# Fitting a minibinder to a Haloferax CheW-like domain

How does a small protein grip a surface where greasy side chains lie among charges and loop backbone? It must cover the nonpolar groups without leaving polar ones short of partners. That is the problem posed by this site on a CheW-like domain-containing protein from Haloferax.

Target sequence: MSLTDAPDGALAEPTQVLEFELGEERYCVVLDAVTEIIDRKSARSLPDTPPHVVGAMDYRGATTMLVDTASLLGVGSNPDASRVVVFDAADEDATVFGWLVDEVDRVTEVDPETVDDAPFGDELTRGIVRTDDGLVVWVDPPVDA

Starting minibinder, 76 residues: RSVRRQIKERVAERLRRKYGVEEVEVVLALRREGGRIYVRLIYAYSPENEDGRFSKEDFQRDAYEFAEEIAEEFNQ

Structure prediction before any mutation:
Amino acid sequence: MSLTDAPDGALAEPTQVLEFELGEERYCVVLDAVTEIIDRKSARSLPDTPPHVVGAMDYRGATTMLVDTASLLGVGSNPDASRVVVFDAADEDATVFGWLVDEVDRVTEVDPETVDDAPFGDELTRGIVRTDDGLVVWVDPPVDA
Amino acid sequence: RSVRRQIKERVAERLRRKYGVEEVEVVLALRREGGRIYVRLIYAYSPENEDGRFSKEDFQRDAYEFAEEIAEEFNQ
């Protein structure tokens, strides 16, 4: 069997993303970073938590730190949101984060040609996806504890 | 109507007037602190500029400035 490593003419492949909502704005995050989407359960308060953490919940025998995602992204605050996007931990010792979001809409593909740079986006803003139904803010997943 | 929606609509209207376009989309961040509203434009877009009728950089700068000006009216 022959293996070919020659670069092809393709520039970039479409990326699968999870679309979610915060307030009246649409967001997305790379699907590969998402472990699971669950309904929010009772959360306990914790002292000395990282910024924007509102509490923790137990999920599958592990602690998931709940993040007020609207606060993290500077678009408001909704610590009582009903849906949680659970992310992969960066390594086995890293904190598991769950983003509180208002709604989770769908998995879609993002064509690189539809992504604009956002010169005024914050450091988590990867770009802006232009869709037939409006703009979607593409954000980076949590990478640190 | 929410303050965020009102600001977005007013930014879009100013951009429509200045650039002579009908379709404008605006995304902004809004937070409240100490009773004041703070906004930051994230992006403004018009499909009517796909052929380069006007500078994207100027469009973004104007949108950013309009968003701040309009937000200050809500802080009056």
């Amino acid at each position: 069997m022959s293996l070919t490593d020659a670069p092809d003419g393709a520039l970039a492949e479409p990326t699968q993303v999870l679309e979610f909502e915060l307030g009246e704005e649409r967001y997305c995050v790379v699907l590969d970073a998402v472990t699971e989407i669950i309904d929010r359960k009772s959360a306990r308060s914790l002292p000395d938590t990282p910024p924007h953490v509102v509490g923790a919940m137990d999920y599958r025998g592990a602690t998931t730190m709940l993040v007020d995602t609207a606060s993290l992204l500077g678009v408001g605050s909704n610590p009582d949101a009903s849906r949680v996007v659970v992310f992969d931990a960066a390594d086995e010792d890293a904190t598991v984060f769950g983003w509180l979001v208002d709604e989770v809409d769908r998995v879609t593909e993002v064509d690189p040609e539809t992504v604009d740079d956002a010169p005024f986006g914050d450091e988590l803003t990867r770009g802006i996806v232009r869709t037939d139904d409006g703009l979607v803010v593409w954000v980076d997943p949590p990478v640190d504890a | 109507r929410s303050v965020r929606r009102q600001i977005k609509e007013r930014v879009a209207e100013r951009l429509r007037r200045k650039y002579g376009v009908e379709e404008v989309e605006v995304v902004l961040a809004l937070r409240r602190e100490g009773g004041r509203i703070y906004v930051r434009l994230i992006y403004a877009y018009s499909p009517e500029n796909e052929d380069g009728r006007f500078s994207k950089e100027d469009f973004q700068r104007d949108a950013y400035e309009f968003a701040e000006e309009i937000a200050e009216e809500f802080n009056q």

Every structure here is a model, and every effect on binding is predicted from modelled interfaces, not measured. Each mutant is compared with the parent, the best design so far, and replaces it only if predicted to bind better. All edits are to the binder.

## Arg4Lys and Tyr45Met

What do Arg4Lys and Tyr45Met do to predicted affinity? They lower it.

In the binder's first helix, Arg4 lies against target Glu25 and hydrogen-bonds to the backbone of target Val75. Lysine keeps the charge but hardly reaches either. On the second strand, methionine only grazes target Arg130 and Leu135, which Tyr45 covers. Either loss could be responsible.

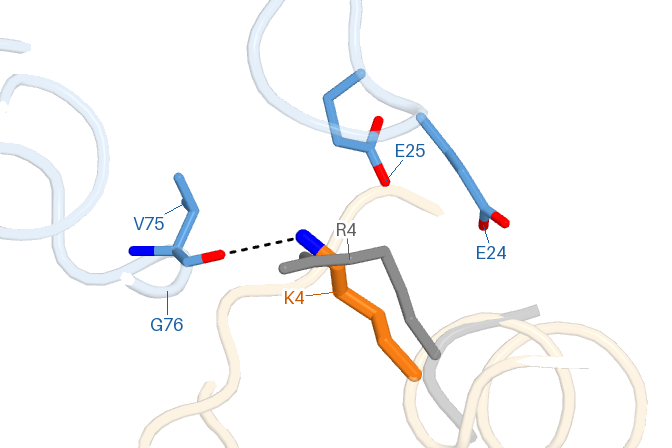
Arg4Lys near target Glu24, Glu25 and Val75, with the old side chain gray, the new one orange and target residues blue. Dashes in these pictures mark polar contacts in a single prediction; only those that persist from model to model count as bonds in the text.

## Val27Tyr and Leu41Val

Could Val27Tyr with Leu41Val give the binder a tighter hold? No, the predicted hold is far looser.

On the first strand, Tyr27 extends valine's contact with target Leu135 to target Glu25 and Val137. On the second, the shorter Val41 nearly loses target Phe120, and binder Arg40 loses its hydrogen bond to that residue's backbone. The tyrosine's added contacts evidently do not ensure a better fit overall.

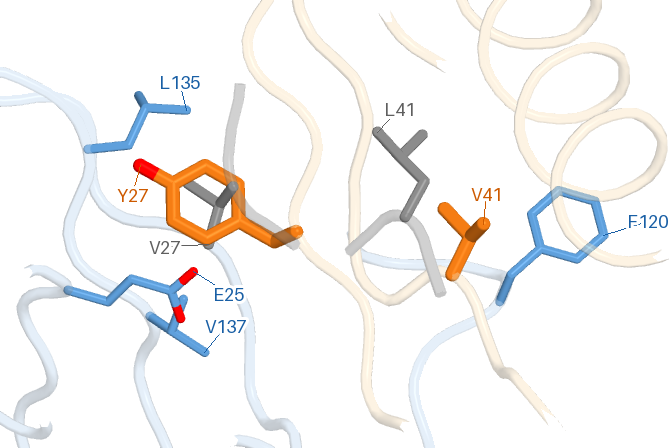
Val27Tyr and Leu41Val with target Glu25, Phe120, Leu135 and Val137.

## Glu25Leu and Ile42Glu

Do Glu25Leu and Ile42Glu strengthen binding? No, predicted binding is much weaker, and the model cannot place the mutant reliably.

In the parent, the binder's own Glu25 rests on target Leu135, while Ile42 skims target Ala118, Phe120, Gly121 and Ile128. A carboxylate may be costly in that largely nonpolar spot, but without a trustworthy pose this remains a guess.

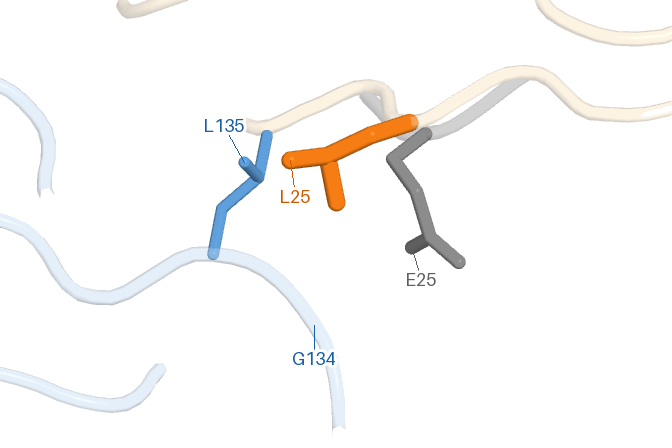
Glu25Leu laid onto the parent's pose, beside target Gly134 and Leu135.

## Tyr45Phe and Tyr64Lys

Would skipping the mutant with Tyr45Phe and Tyr64Lys mean missing a better binder? No, predicted binding declines.

Without the hydroxyl, Phe45 keeps target Arg130 but loses Leu135. In the second helix, Lys64 still meets target Phe120, though with a flexible, charged chain in place of a flat ring. The two effects cannot be separated.

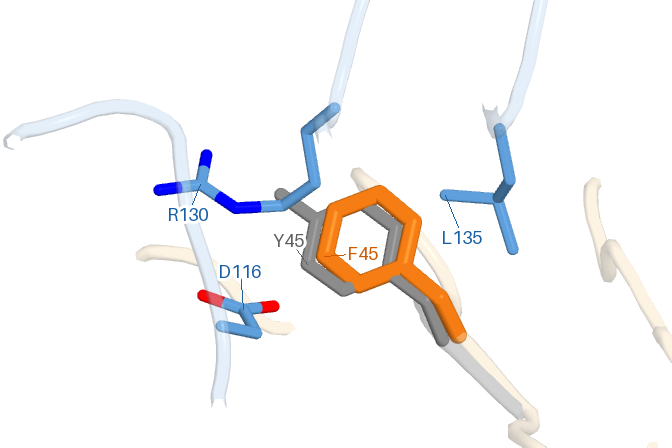
Tyr45Phe with target Asp116, Arg130 and Leu135.

## Ser2Asp and Tyr43Trp

In the model, do Ser2Asp and Tyr43Trp tighten or loosen the complex? They loosen it greatly, leaving the pose uncertain.

The parent's Ser2, near the chain's start, hydrogen-bonds to target Glu24, which might repel an aspartate. Tyr43, on the second strand, hydrogen-bonds to target Asp116 and lies against target Pro119 and Ile128. Tryptophan is bulkier and lacks that hydroxyl, so both edits are suspects.

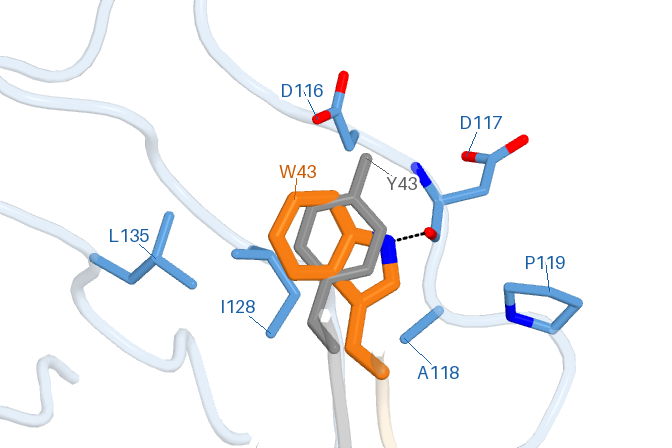
Tyr43Trp with target Asp116, Pro119, Ile128 and Leu135.

## Tyr64Phe

Would the Tyr64Phe mutant bind better or worse than the parent? Neither; the prediction is about the same, so the parent stays.

Phenylalanine sits against target Phe120 as tyrosine does. With nothing else changed, this suggests that the hydroxyl adds little.

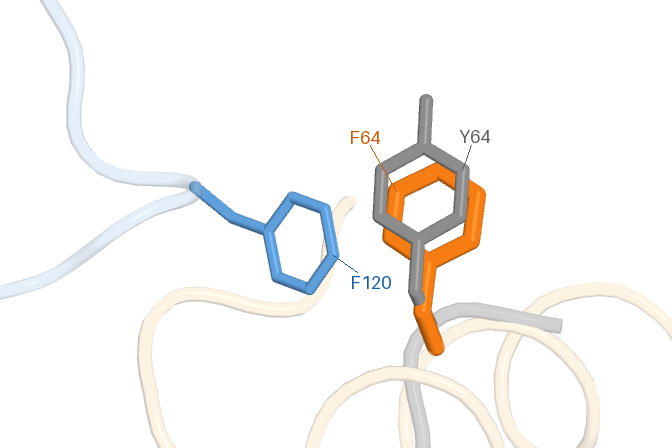
Tyr64Phe beside target Phe120.

## Ile42Met

What does Ile42Met do to predicted affinity? It leaves it essentially unchanged.

Methionine still brushes target Ala118, Phe120 and Gly121, and trades a faint contact with target Ile128 for faint ones with Thr125 and Val137. One loosely fitting nonpolar side chain seems as good as the other.

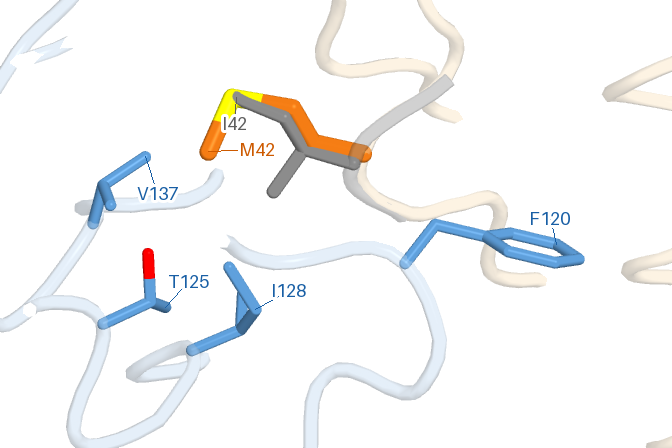
Ile42Met with target Phe120, Thr125, Ile128 and Val137.

## Gln60Trp

Could Gln60Trp give the binder a tighter hold? No, the predicted hold is far looser, and no dependable pose emerges.

From the second helix, Gln60 lies against target Pro119 and Phe120. Tryptophan often pairs well with such rings, but it needs room, and it may be too large here.

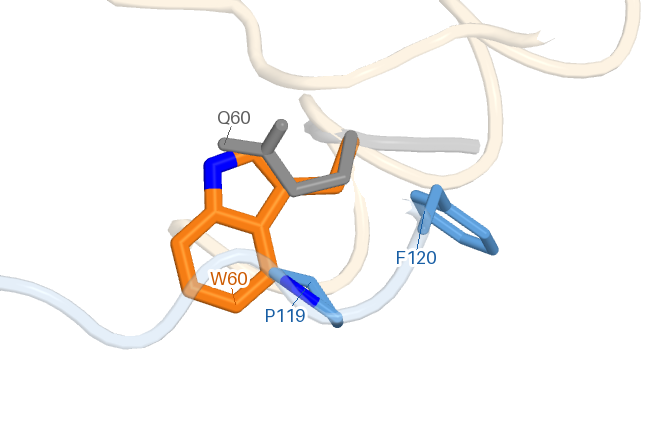
Gln60Trp beside target Pro119 and Phe120.

## Ala29Gly and Gln60Asn

Do Ala29Gly and Gln60Asn strengthen binding? Yes, predicted binding is stronger, and this mutant becomes the parent.

The shorter Asn60 keeps target Phe120 and gives up Pro119. On the first strand, Ala29 grazes target Gly74 and Val75, whereas Gly29 grazes only Val75. Binder Leu30 gains a backbone hydrogen bond with target Val75, and binder Val27 now meets target Glu25. Smaller side chains may let the surfaces settle together, though neither edit can be credited alone.

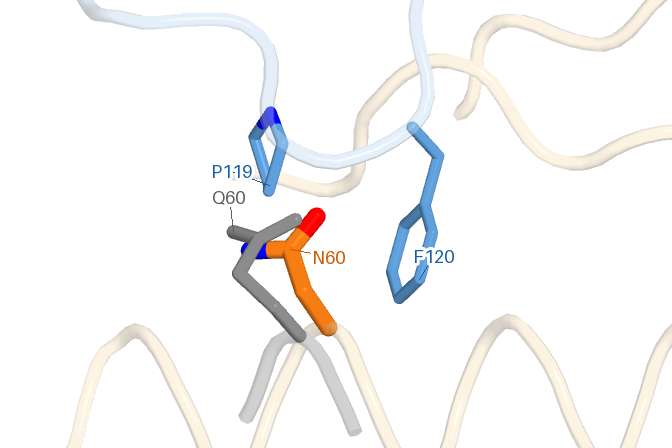
Gln60Asn beside target Pro119 and Phe120.

## Leu41Arg

Would skipping Leu41Arg mean missing a better binder? Yes, it is predicted to bind better, and it joins Gly29 and Asn60 in the new parent.

Leucine lies against target Phe120. Arginine instead runs along target Gly121, forms a salt bridge with target Asp122, and hydrogen-bonds to target Thr125 and the backbone of Leu73. Its length and charged tip seem well matched to these polar groups.

The pose also shifts. Binder Arg4 gains a salt bridge with target Glu25, while binder Arg5 loses one with target Glu24, and binder Leu30 loses its bond to target Val75. The benefit may therefore reflect the whole rearrangement.

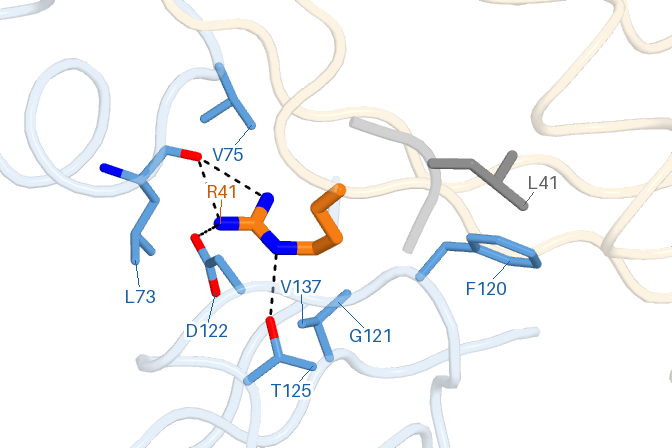
Leu41Arg, with the old binder laid onto the new pose, among target Leu73, Phe120, Gly121, Asp122 and Thr125.

## Arg4Tyr and Leu28Ser

In the model, do Arg4Tyr and Leu28Ser tighten or loosen the complex? They loosen it sharply.

Tyr4 still touches target Glu25 and Val75, but the salt bridge becomes an ordinary hydrogen bond and the bond to Val75's backbone disappears. Position 28, on the first strand, has little target contact as leucine or serine, so any harm there might act through the binder's fold.

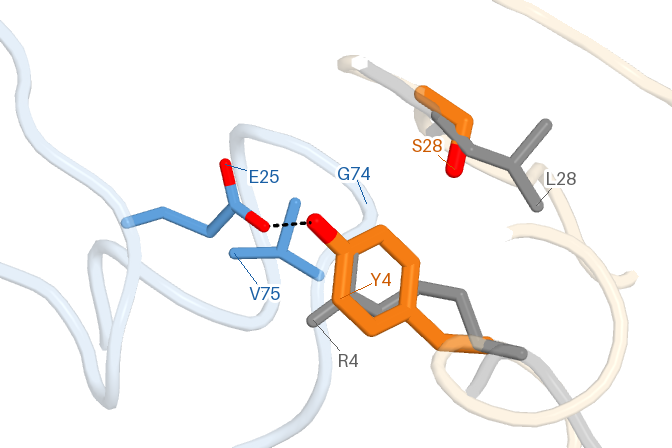
Arg4Tyr and Leu28Ser with target Glu25, Gly74 and Val75.

## Leu30Met and Ile42Ser

Would the mutant with Leu30Met and Ile42Ser bind better or worse than the parent? Far worse, by prediction.

Both strand positions keep their backbone hydrogen bonds, Met30 with target Gly74 and Ser42 with target Phe120. The small, polar serine loses the packing against Phe120 that Ile42 has in this pose. That is a plausible cost, although Met30 may contribute.

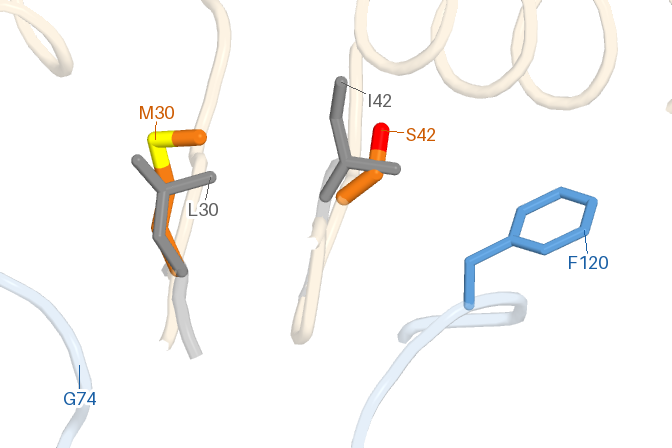
Ile42Ser and Leu30Met with target Gly74 and Phe120.

## Arg4Asn and Tyr43Leu

What do Arg4Asn and Tyr43Leu do to predicted affinity? They lower it greatly, and the pose becomes unreliable.

Asparagine lacks the charge and reach with which Arg4 links target Glu25 and Val75. Leucine cannot make Tyr43's hydrogen bond to target Asp116, and may cover target Ile128 and Leu135 less well. Either could account for the fall.

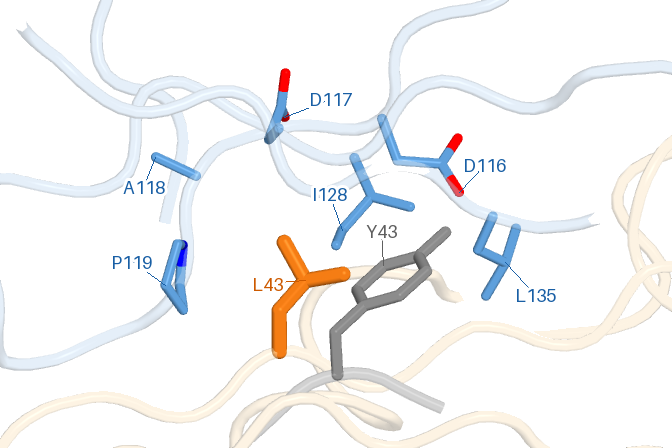
Tyr43Leu with target Asp116, Ile128 and Leu135.

## Lys56Arg

Could Lys56Arg give the binder a tighter hold? No, the predicted hold stays similar, and the edit is not kept.

In the second helix, Lys56 scarcely reaches target Asp116. Arginine forms a salt bridge with it but also comes close to the positively charged target Arg130. Attraction and repulsion may cancel.

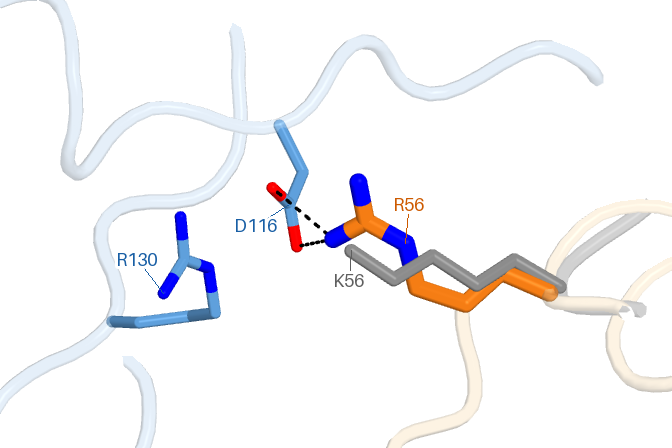
Lys56Arg with target Asp116 and Arg130.

## Tyr64Asp

Does Tyr64Asp strengthen binding? No, predicted binding is much weaker.

Tyrosine rests on target Phe120, whereas the short, charged aspartate makes no lasting target contact. Binder Arg41 and Tyr43 now meet Phe120, but binder Arg40 loses contacts with target Leu72, Leu73 and Asp122. Since phenylalanine is tolerated here, nonpolar cover for Phe120 is probably what matters.

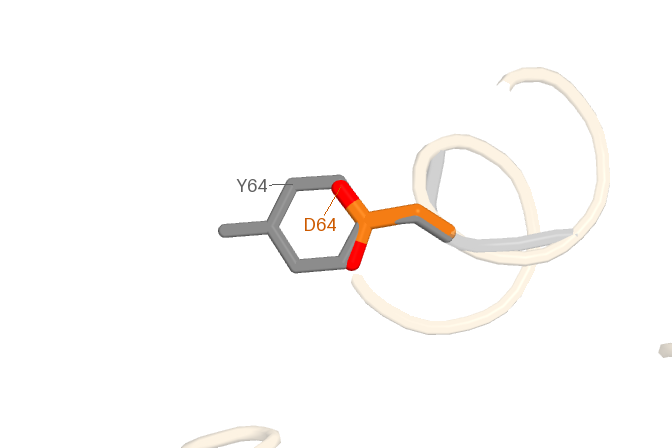
Tyr64Asp, with the old binder laid onto the new pose and no target residue near enough to draw.

## Ile42Phe and Tyr45Trp

Would skipping the mutant with Ile42Phe and Tyr45Trp mean missing a better binder? No, predicted binding declines steeply.

Phe42 keeps the backbone bond to target Phe120 but loses isoleucine's packing against it, and binder Asn60 also loses Phe120. Trp45 meets target Arg130 and Leu135 as tyrosine does. Added bulk may disturb the fit, though the contacts do not fully explain so large a drop.

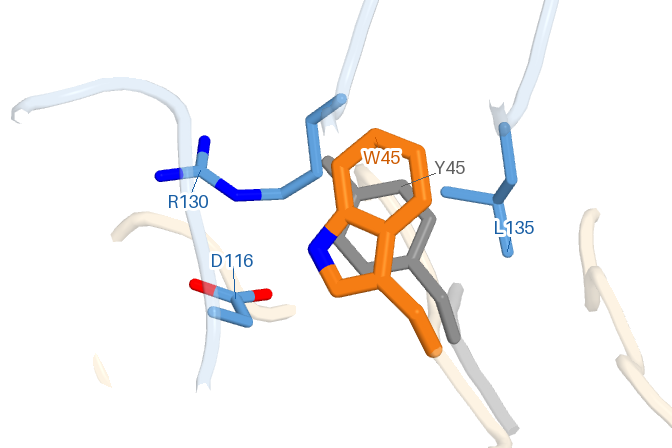
Tyr45Trp with target Asp116, Arg130 and Leu135.

## Tyr45Arg

In the model, does Tyr45Arg tighten or loosen the complex? Neither; it is about unchanged, and the parent stays.

Arginine still lies against target Arg130, despite their like charges, but loses target Leu135. Binder Glu25 also loses its hydrogen bond to that leucine's backbone. New packing by binder Arg41 on target Thr125 and binder Tyr43 on target Ala118 may compensate. An aromatic ring appears optional here.

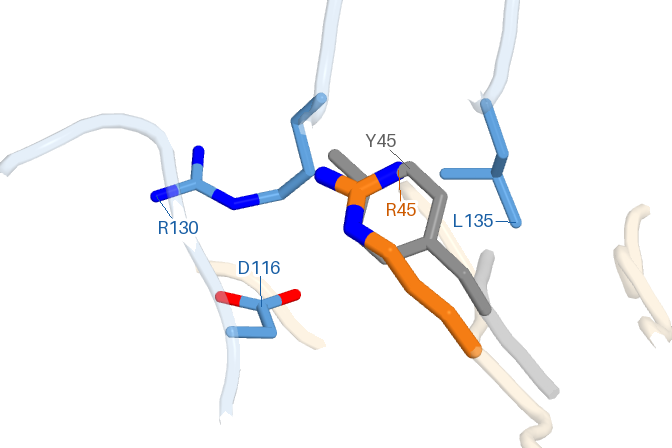
Tyr45Arg with target Asp116, Arg130 and Leu135.

## What this target wants from a binder

The best design carries Ala29Gly, Leu41Arg and Gln60Asn. It is predicted to bind far better than the start, with a confidently modelled interface.

Final sequence: RSVRRQIKERVAERLRRKYGVEEVEVVLGLRREGGRIYVRRIYAYSPENEDGRFSKEDFNRDAYEFAEEIAEEFNQ

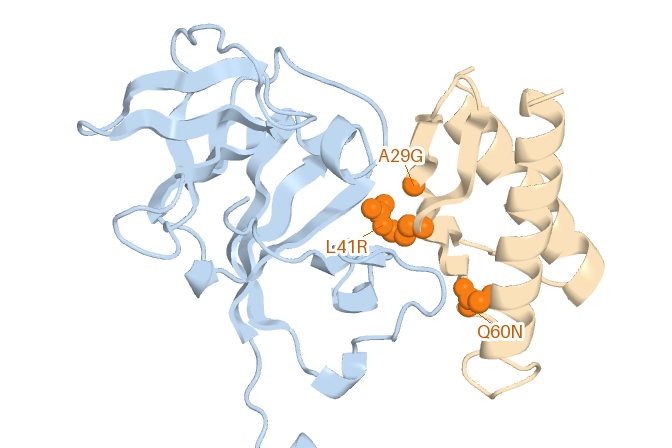
The whole final complex, with the target pale blue, the binder pale orange and the side chains that differ from the start as orange spheres.

The predictions favor surrounding target Phe120 with binder Ile42, Asn60, Arg61 and Tyr64. Position 64 suits an aromatic ring, with or without a hydroxyl, and position 42 a medium-sized nonpolar side chain. Small residues at 29 and 60 are favored as a pair.

They also favor positive charges facing the target's acids. Binder Arg41 is the best-supported example, joining Arg40 at target Asp122, while binder Arg4 and Lys8 meet target Glu25.

Along the strands, binder Tyr43 bonds to target Asp116 and covers target Ile128 and Leu135. Binder Glu25, Val27 and Tyr45 also lie against that leucine, and the backbones of binder Leu30 and Ile42 pair with target Gly74 and Phe120. Keeping Arg4 and Tyr43 looks prudent, though each is only ever changed alongside another edit. Position 45 accepts arginine as well as tyrosine.

The clearest things to avoid are tryptophan at 60 and aspartate at 64. Mutants with a polar or aromatic residue at 42 also fare poorly, though always with a second edit. A new salt bridge beside a like charge, as at position 56, brings no predicted gain.